# A nanobody against ribosomal-protein-alanine N-acetyltransferase

The surface that this nanobody covered on ribosomal-protein-alanine N-acetyltransferase had two parts: a helix mixing charged, polar and hydrophobic side chains, and a neighbouring, largely hydrophobic patch of strands and loops. All structures and binding effects here were computed, not measured, and may be mistaken.

Target sequence: MLTLNFTEFPVLTTERLMLREHALTDAPALFKMRINEDVMRYIHRERPKTIGDIETFITAFNEGFKQGQHLAWVIALKENPDIMIGSIGYWRTNFENHRAEIGYMLHPAYWRQGIVSEALKATIDFGFKEMKLHSIQANVSPVNNASKEILLKHGFVKEAYFKEDHYFNGEFLDSEVFGLLTPNH

Starting nanobody: EVQLVESGGGVVQPGGSLRLSCAASGFTFSKYVMYWYRQAAGIERELIASIDSDGSTYYVDSVKGRFTISRDNSENTMYLQMNSLRAEDTGLYYCAKFRNLKDLGPFFGPANALVWGQGTLVTVSS

The predicted pose of the binder on its target:
Amino acid sequence: MLTLNFTEFPVLTTERLMLREHALTDAPALFKMRINEDVMRYIHRERPKTIGDIETFITAFNEGFKQGQHLAWVIALKENPDIMIGSIGYWRTNFENHRAEIGYMLHPAYWRQGIVSEALKATIDFGFKEMKLHSIQANVSPVNNASKEILLKHGFVKEAYFKEDHYFNGEFLDSEVFGLLTPNH
Amino acid sequence: EVQLVESGGGVVQPGGSLRLSCAASGFTFSKYVMYWYRQAAGIERELIASIDSDGSTYYVDSVKGRFTISRDNSENTMYLQMNSLRAEDTGLYYCAKFRNLKDLGPFFGPANALVWGQGTLVTVSS
Repeated sequence: MLTLNFTEFPVLTTERLMLREHALTDAPALFKMRINEDVMRYIHRERPKTIGDIETFITAFNEGFKQGQHLAWVIALKENPDIMIGSIGYWRTNFENHRAEIGYMLHPAYWRQGIVSEALKATIDFGFKEMKLHSIQANVSPVNNASKEILLKHGFVKEAYFKEDHYFNGEFLDSEVFGLLTPNH
Repeated sequence: EVQLVESGGGVVQPGGSLRLSCAASGFTFSKYVMYWYRQAAGIERELIASIDSDGSTYYVDSVKGRFTISRDNSENTMYLQMNSLRAEDTGLYYCAKFRNLKDLGPFFGPANALVWGQGTLVTVSS
């Protein structure tokens, strides 16, 4: 069984990005993204009612990181590292099987600039090299073609199609599962 | 069965103090972030304070400097010391925790993933 055992939050940098821990000062920006219907179109979760709901989540999520449950980053530009523009990370983990599910979101103003791909490359490398994952999973809506194209570009392969396996807002929804195996031995 | 039981509410004059308690059972108390929320008539429950497993605290601006959250892991109890009470502090005070930390899910869990106590009433009136 793998364990996450980081004594400090593993900040990552790329050409343009800083990937950092969630902070309570991110709550207004995160709230705005979580109520934005273009951002949330394929994210089938209840919307927060208040910024306090986001603050509550950030405190619990950071506690979960300290306990080795998950690991996720705020996406920020290096030039404006205090301004959250998205998130990416390993939100669901199966460490008995050396596997985790990756997910991401990005503010619409930053779409189509290669930012998700840049963040994904860094977090995949970290997942295999530092978290010692054997495989990474991504669950996507079948109609989310933009996300699927990004996953395929990064070497993910479609492994399953599940009919009506998710219930949300009175609807049964399909999902597709993409997987990526470690290149390491 | 998870249980959260609040106590210590009552009627107090403006400027007064109260200490609330939340007795917890049915889970490993020391491993969870614990929250105080309040609900005034006609509005949504609002977060007021939290305390994590290592004792780190967070307060919303409206109570910062007046309220102190604390925990005693040996007694499975969280506290809220409320000083300099104001009329706008009137409401039903709830303690809460997430059902579990693993089910927070991608992009945050909903508010209804919290487990709530029954609440204790605080009335600040002149």

Numbering ran sequentially along each chain, without an antibody scheme. The binder's CDR1 and CDR2 loops and part of its framework lay along the helix, while CDR3 touched the helix and reached into the patch. Each candidate was made from, and compared with, the best design so far: the working design.

## CDR2 and the helix

We began with p.Ser53Asp and p.Ala111Gly, which gave a poorer predicted binder. In CDR2, Ser53 had hydrogen-bonded to target Glu63 through both backbone and side chain. Aspartate gained a salt bridge to target Lys66 but lost those bonds and brought a negative charge beside Glu63, probably a bad trade. Binder position 111 had no steady contact either way.

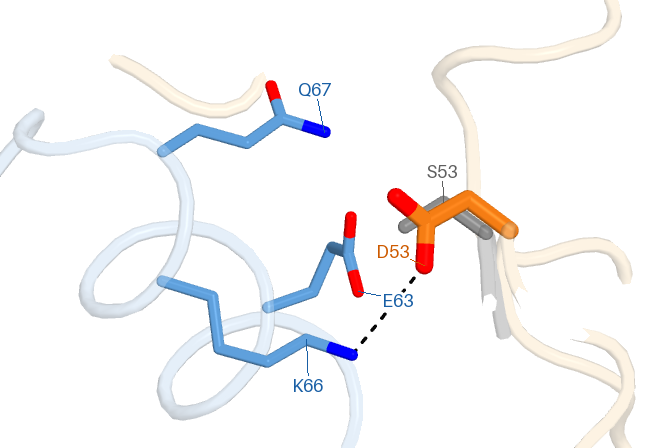
The p.Ser53Asp site, with the old side chain gray, the new one orange, and target Glu63, Lys66 and Gln67 blue. Here and below, any dashes link polar atoms that lie close in one sampled model; the description keeps to bonds found in a majority of the models.

Next came p.Ser53Asn, p.Asp54Lys, p.Phe107Asn and p.Asn112His, a large predicted loss. Reversing the charge of binder Asp54 removed its salt bridge to target Lys66. In CDR3, Phe107 had nestled against target Ile43, Trp91, Gly103, Tyr104 and Met105, whereas the small, polar asparagine reached only Ile43. Either change could have contributed.

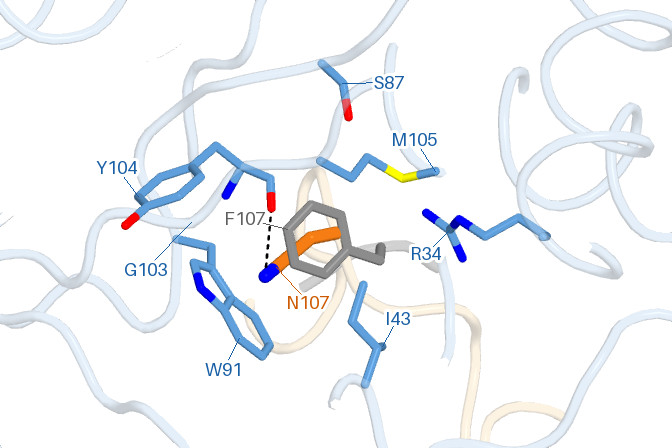
The p.Phe107Asn site among target Ile43, Trp91, Tyr104 and Met105.

Pairing p.Tyr58Thr with p.Leu114Gly was expected to hurt badly. The binder's Tyr58 had rested on target Leu24 and hydrogen-bonded to Glu55, while its Leu114 had touched target Thr56. Shorter residues may have given up that support, but the new pose was too uncertain to tell.

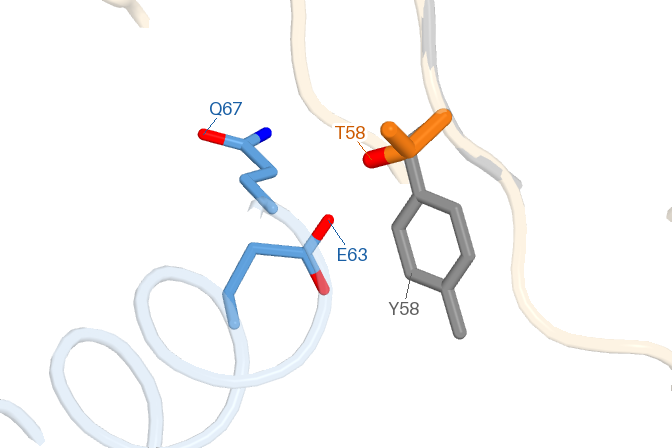
The p.Tyr58Thr site with target Glu63 and Gln67, the old binder overlaid on the new pose.

For p.Ser53Thr, p.Tyr58Gln, p.Leu101Val and p.Pro106His, the predicted effect was strongly negative. Besides two CDR2 hydrogen-bonding residues, this candidate replaced Leu101, which had covered target Ala60 and Gly64, and Pro106, which had met target Trp91. Without a reliable pose, no single cause emerged.

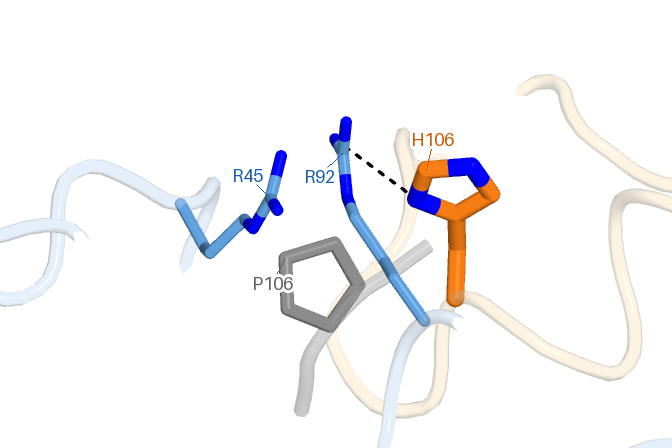
The p.Pro106His site with target Arg45 and Arg92, the old binder overlaid on the new pose.

## CDR1 and CDR3

The candidate carrying p.Tyr35Asp, p.Phe98Trp, p.Phe108Tyr and p.Gly109Pro was a far poorer predicted binder. In CDR1, Tyr35 had hydrogen-bonded to target Thr59 and the helix backbone, while the two phenylalanines had leaned on target Phe57. Aspartate was perhaps too short to replace tyrosine, although the uncertain model could not separate the mutations.

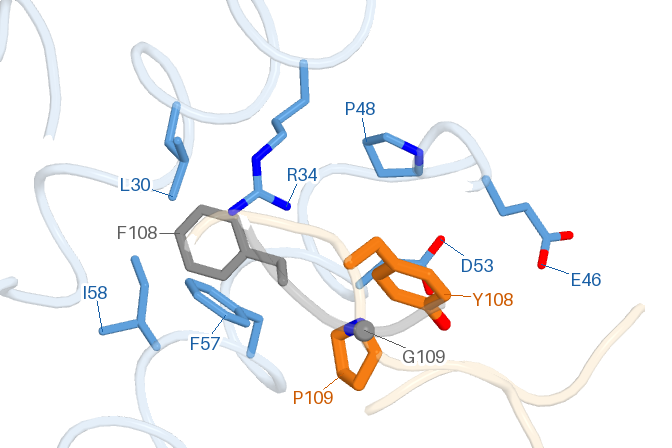
The p.Phe108Tyr and p.Gly109Pro sites with target Leu30, Arg34 and Phe57.

Together, p.Lys31Thr and p.Ser53Asn were predicted to be highly deleterious. Binder position 31 kept its backbone hydrogen bond to target Gln67. The new asparagine bonded to target Glu63 through its side chain only, and binder Val33 slipped off target Thr59. These modest shifts hardly explained so large an effect.

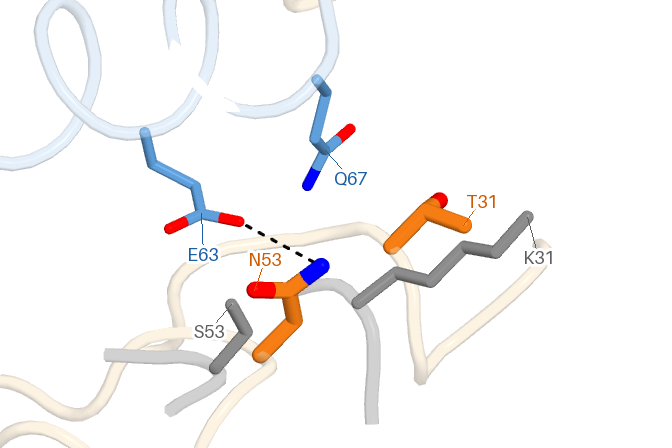
The p.Ser53Asn and p.Lys31Thr sites with target Glu63 and Gln67.

Within CDR3, p.Gly105Met, p.Pro106Leu, p.Phe107His and p.Ala111Asn produced a steep predicted loss. Of the residues replaced, Phe107 had engaged the hydrophobic patch most extensively, and the more polar histidine may have suited it less. The new contacts could not be trusted.

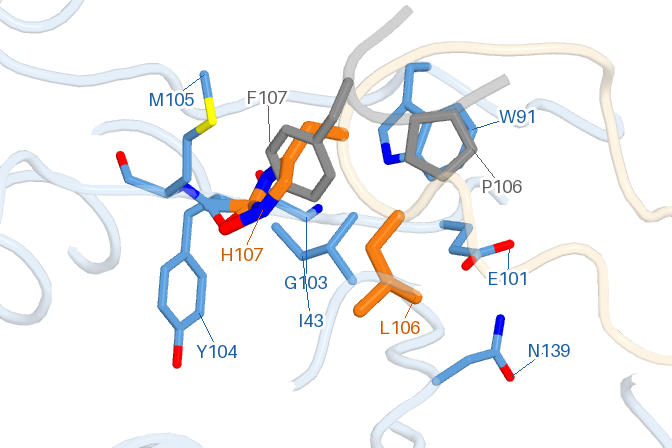
The p.Phe107His and p.Pro106Leu sites with target Ile43, Trp91 and Met105.

With p.Leu101Phe and p.Pro106Glu, we got a much poorer predicted binder that could not be placed confidently. Phenylalanine may have crowded the spot where leucine had fitted over target Ala60 and Gly64. Glutamate, meanwhile, put a charge where proline had offered a nonpolar ring to target Trp91.

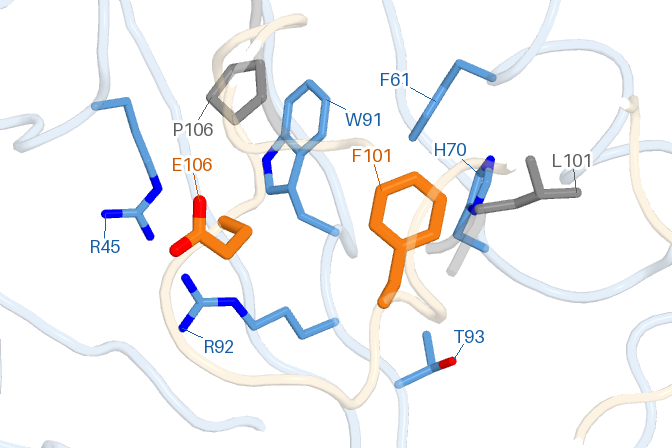
The p.Leu101Phe and p.Pro106Glu sites with target Phe61, Trp91 and Arg92, the old binder overlaid on the new pose.

## The polar edges

The mutations p.Lys102Glu and p.Asn112Asp were expected to hurt. Binder position 102 only grazed the target before and after. Asn112 had brushed target Glu46, and aspartate now set two negative charges close together, a plausible source of repulsion.

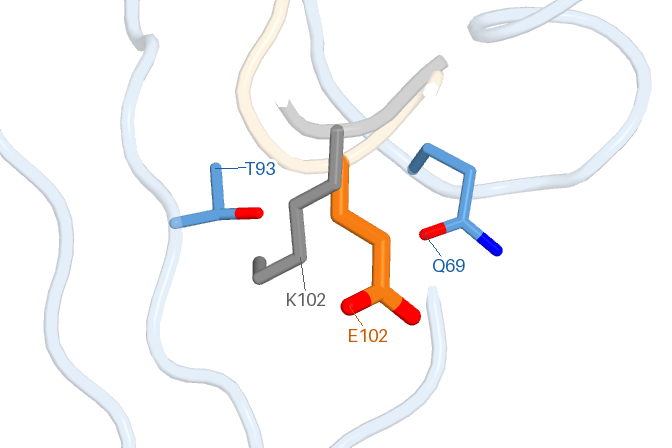
The p.Lys102Glu site with target Gln69 and Thr93.

Combining p.Asp54Asn with p.Phe108Val was predicted to be roughly neutral. The salt bridge to target Lys66 disappeared, as did close packing on target Leu30 and Phe57. New contacts, from binder Leu47 to target Glu55 and binder Pro110 to target Asp53, may have compensated. Neither replaced side chain seemed indispensable.

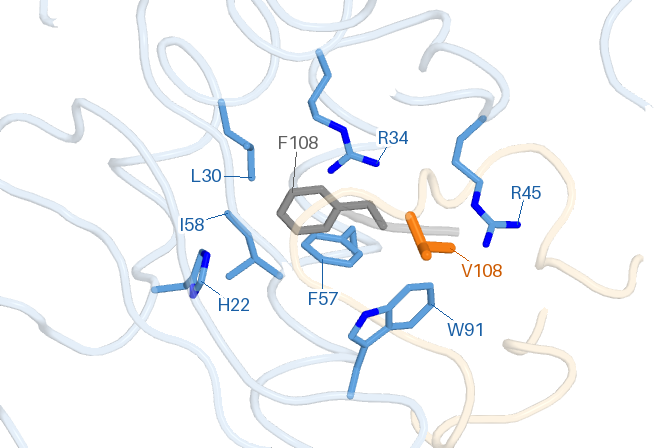
The p.Phe108Val site with target Leu30, Arg34 and Phe57.

The set p.Asp52Arg, p.Ser53Lys, p.Lys102Ser and p.Leu104Phe had a sharply negative predicted effect. Binder Asp52 had paired with target Lys66, and binder Leu104 had sat against target Phe57, Ala60 and Phe61. Repulsion from that lysine or crowding on the helix was possible, but the pose was unreliable.

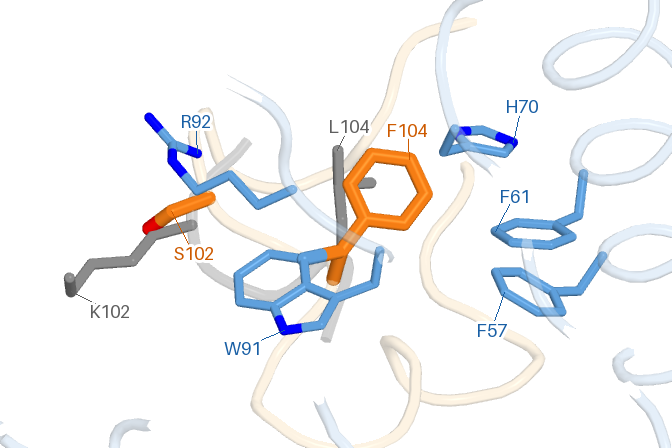
The p.Leu104Phe and p.Lys102Ser sites with target Phe57, Phe61 and His70, the old binder overlaid on the new pose.

Then p.Tyr35Arg and p.Asp54Tyr brought a large predicted loss. They removed the tyrosine bonded to the target helix and the acid paired with target Lys66, leaving no dependable pose. Since asparagine had been tolerated at binder position 54, suspicion fell on losing Tyr35, though added bulk at 54 could also have mattered.

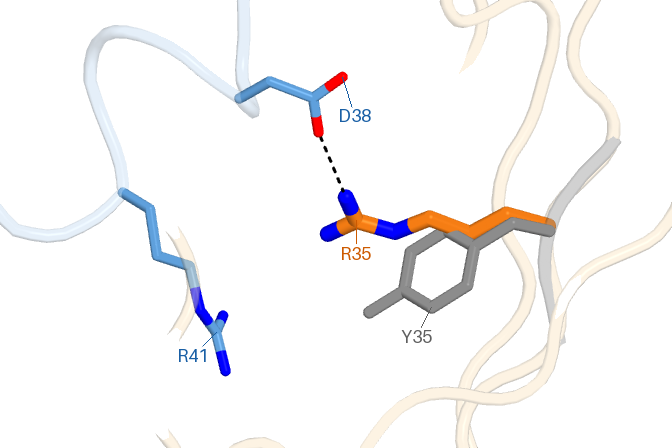
The p.Tyr35Arg site with target Asp38 and Arg41, the old binder overlaid on the new pose.

The candidate with p.Lys31Arg and p.Tyr58His was a better predicted binder and became the working design. Arginine kept the backbone bond to target Gln67 and added packing and a side-chain hydrogen bond. Histidine preserved tyrosine's contacts with target Leu24 and Glu55, as a polar aromatic ring can. The extra hold on Gln67 offered an explanation, but neither mutation was tested alone.

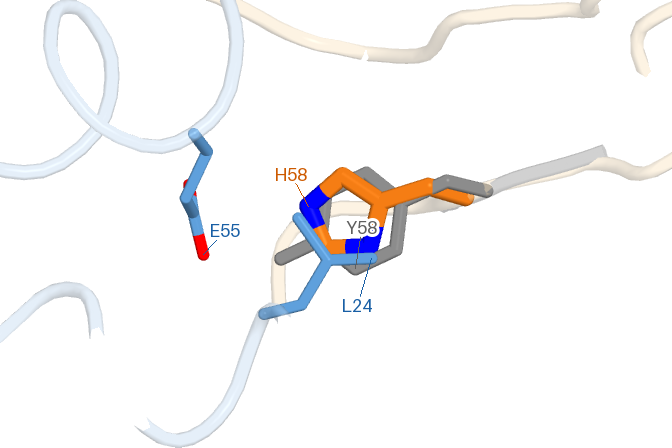
The p.Tyr58His site with target Leu24 and Glu55.

## CDR3 and its surroundings

Adding p.Pro106Leu and p.Pro110Val was expected to help, and both were carried forward. Binder Pro106, whose backbone by now bonded to target Arg45, gave way to a leucine lying against target Arg92. Binder Pro110 had lacked a steady partner, whereas valine reached target Asp53 and Thr56. The binder's Phe108 also gained contacts with target Met40, Ile43 and Arg45, so removing the prolines may have let the loop settle differently. The earlier predicted loss involving p.Pro106Leu probably reflected its companion mutations.

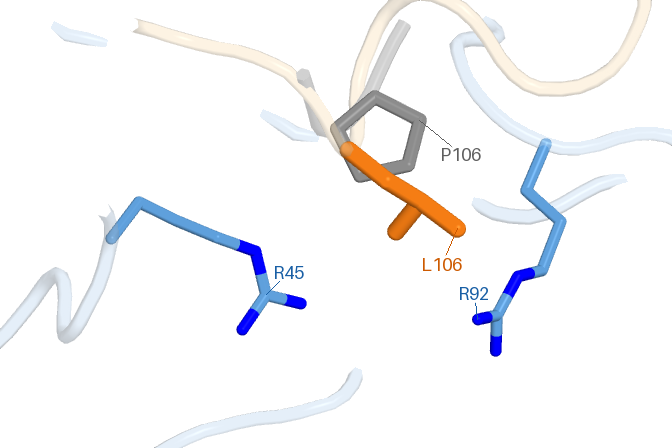
The p.Pro106Leu site with target Arg45 and Arg92.

On this background, p.Gly105Arg and p.Phe108Leu were predicted to be severely deleterious. The glycine had only skimmed target Phe61 and Trp91, while the phenylalanine had packed broadly around target Met40 and Ile43. The new pose was doubtful. With valine tolerated earlier at binder position 108, a lack of room or flexibility at 105 was a reasonable guess.

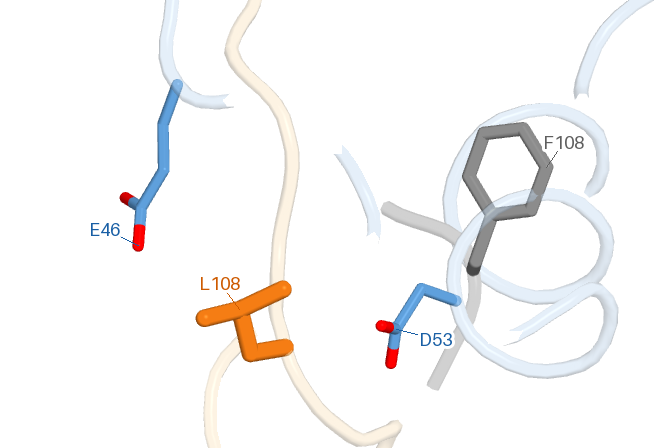
The p.Phe108Leu site with target Glu46 and Asp53, the old binder overlaid on the new pose.

Introducing p.Val33Tyr and p.Leu104Tyr made a far poorer predicted binder. The valine had touched target Thr59 and Glu63, and the leucine target Ala60, Phe61 and His70. Tyrosines were perhaps too bulky for these sites, though no trustworthy pose showed it.

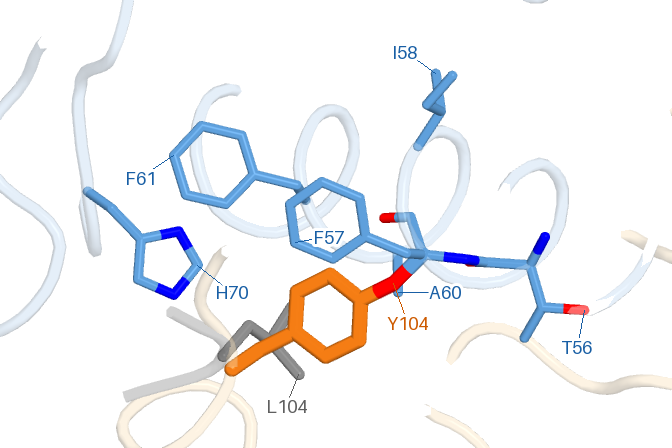
The p.Leu104Tyr site with target Phe57, Ala60, Phe61 and His70.

The combination of p.Arg99Lys, p.Phe108Thr, p.Gly109Asp and p.Ala111Arg yielded a predicted gain and was kept. Where alanine had scarcely reached the target, Arg111 lay against target Lys49 and formed a salt bridge with Asp53. Binder Thr108 traded phenylalanine's broad packing for contact with target Phe57 and a backbone bond to Arg34. Binder Asp109 touched target Glu46 but lost glycine's backbone bond to it, and binder position 99 still had no steady contact. Meanwhile, binder Leu106 moved onto target Trp91 and Tyr104. The salt bridge and the repacking may both have contributed.

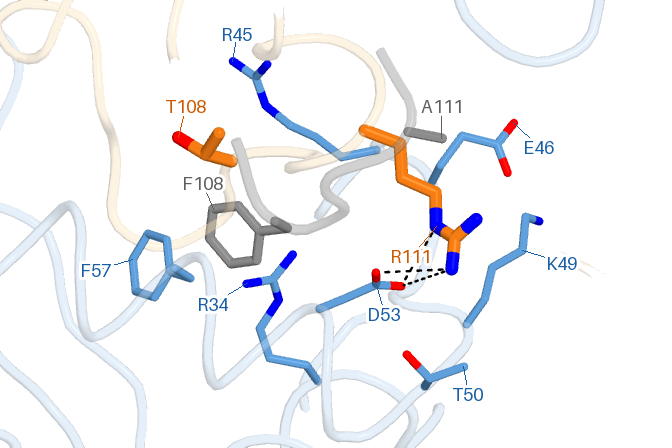
The p.Phe108Thr and p.Ala111Arg sites with target Arg34, Lys49, Asp53 and Phe57.

## The whole interface

That candidate was the best overall, a far better predicted binder than the start, with a confidently modelled interface. It carried p.Lys31Arg, p.Tyr58His, p.Arg99Lys, p.Pro106Leu, p.Phe108Thr, p.Gly109Asp, p.Pro110Val and p.Ala111Arg.

Final sequence: EVQLVESGGGVVQPGGSLRLSCAASGFTFSRYVMYWYRQAAGIERELIASIDSDGSTHYVDSVKGRFTISRDNSENTMYLQMNSLRAEDTGLYYCAKFKNLKDLGLFTDVRNALVWGQGTLVTVSS

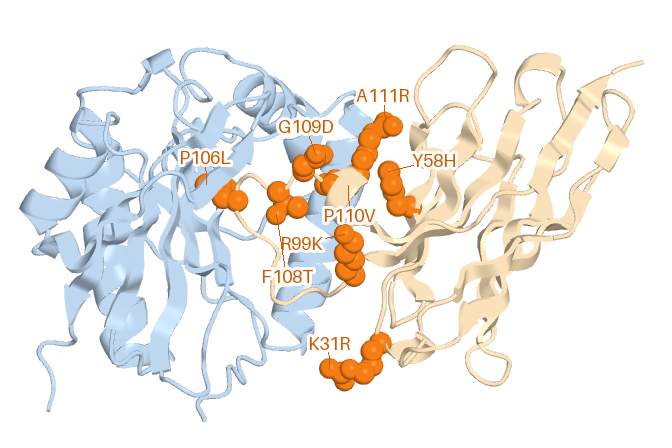
The final complex, with the target pale blue, the binder pale orange, and side chains that differ from the start as orange spheres.

So what did this target want? Mutations always came in groups, so these lessons were inferences. Along the helix, the predictions favored a binder with hydrogen-bonding side chains at Arg31, Tyr35, Tyr37 and Ser53, a polar aromatic ring at 58, and hydrophobic packing from Val33, Phe98, Leu101 and Leu104. In the patch, they favored the binder's hydrophobic Leu106 and Phe107, with the loop backbone bonded to target Arg34. Nearby, they favored a small hydrophobic residue at binder position 110 and a positive charge at 111, facing target Asp53.

The predictions went against candidates that enlarged the binder's aliphatic residues on the helix, replaced its Tyr35, Ser53 or Gly105, made its position 107 polar, or put acids at 53 and 112, close to the target's glutamates.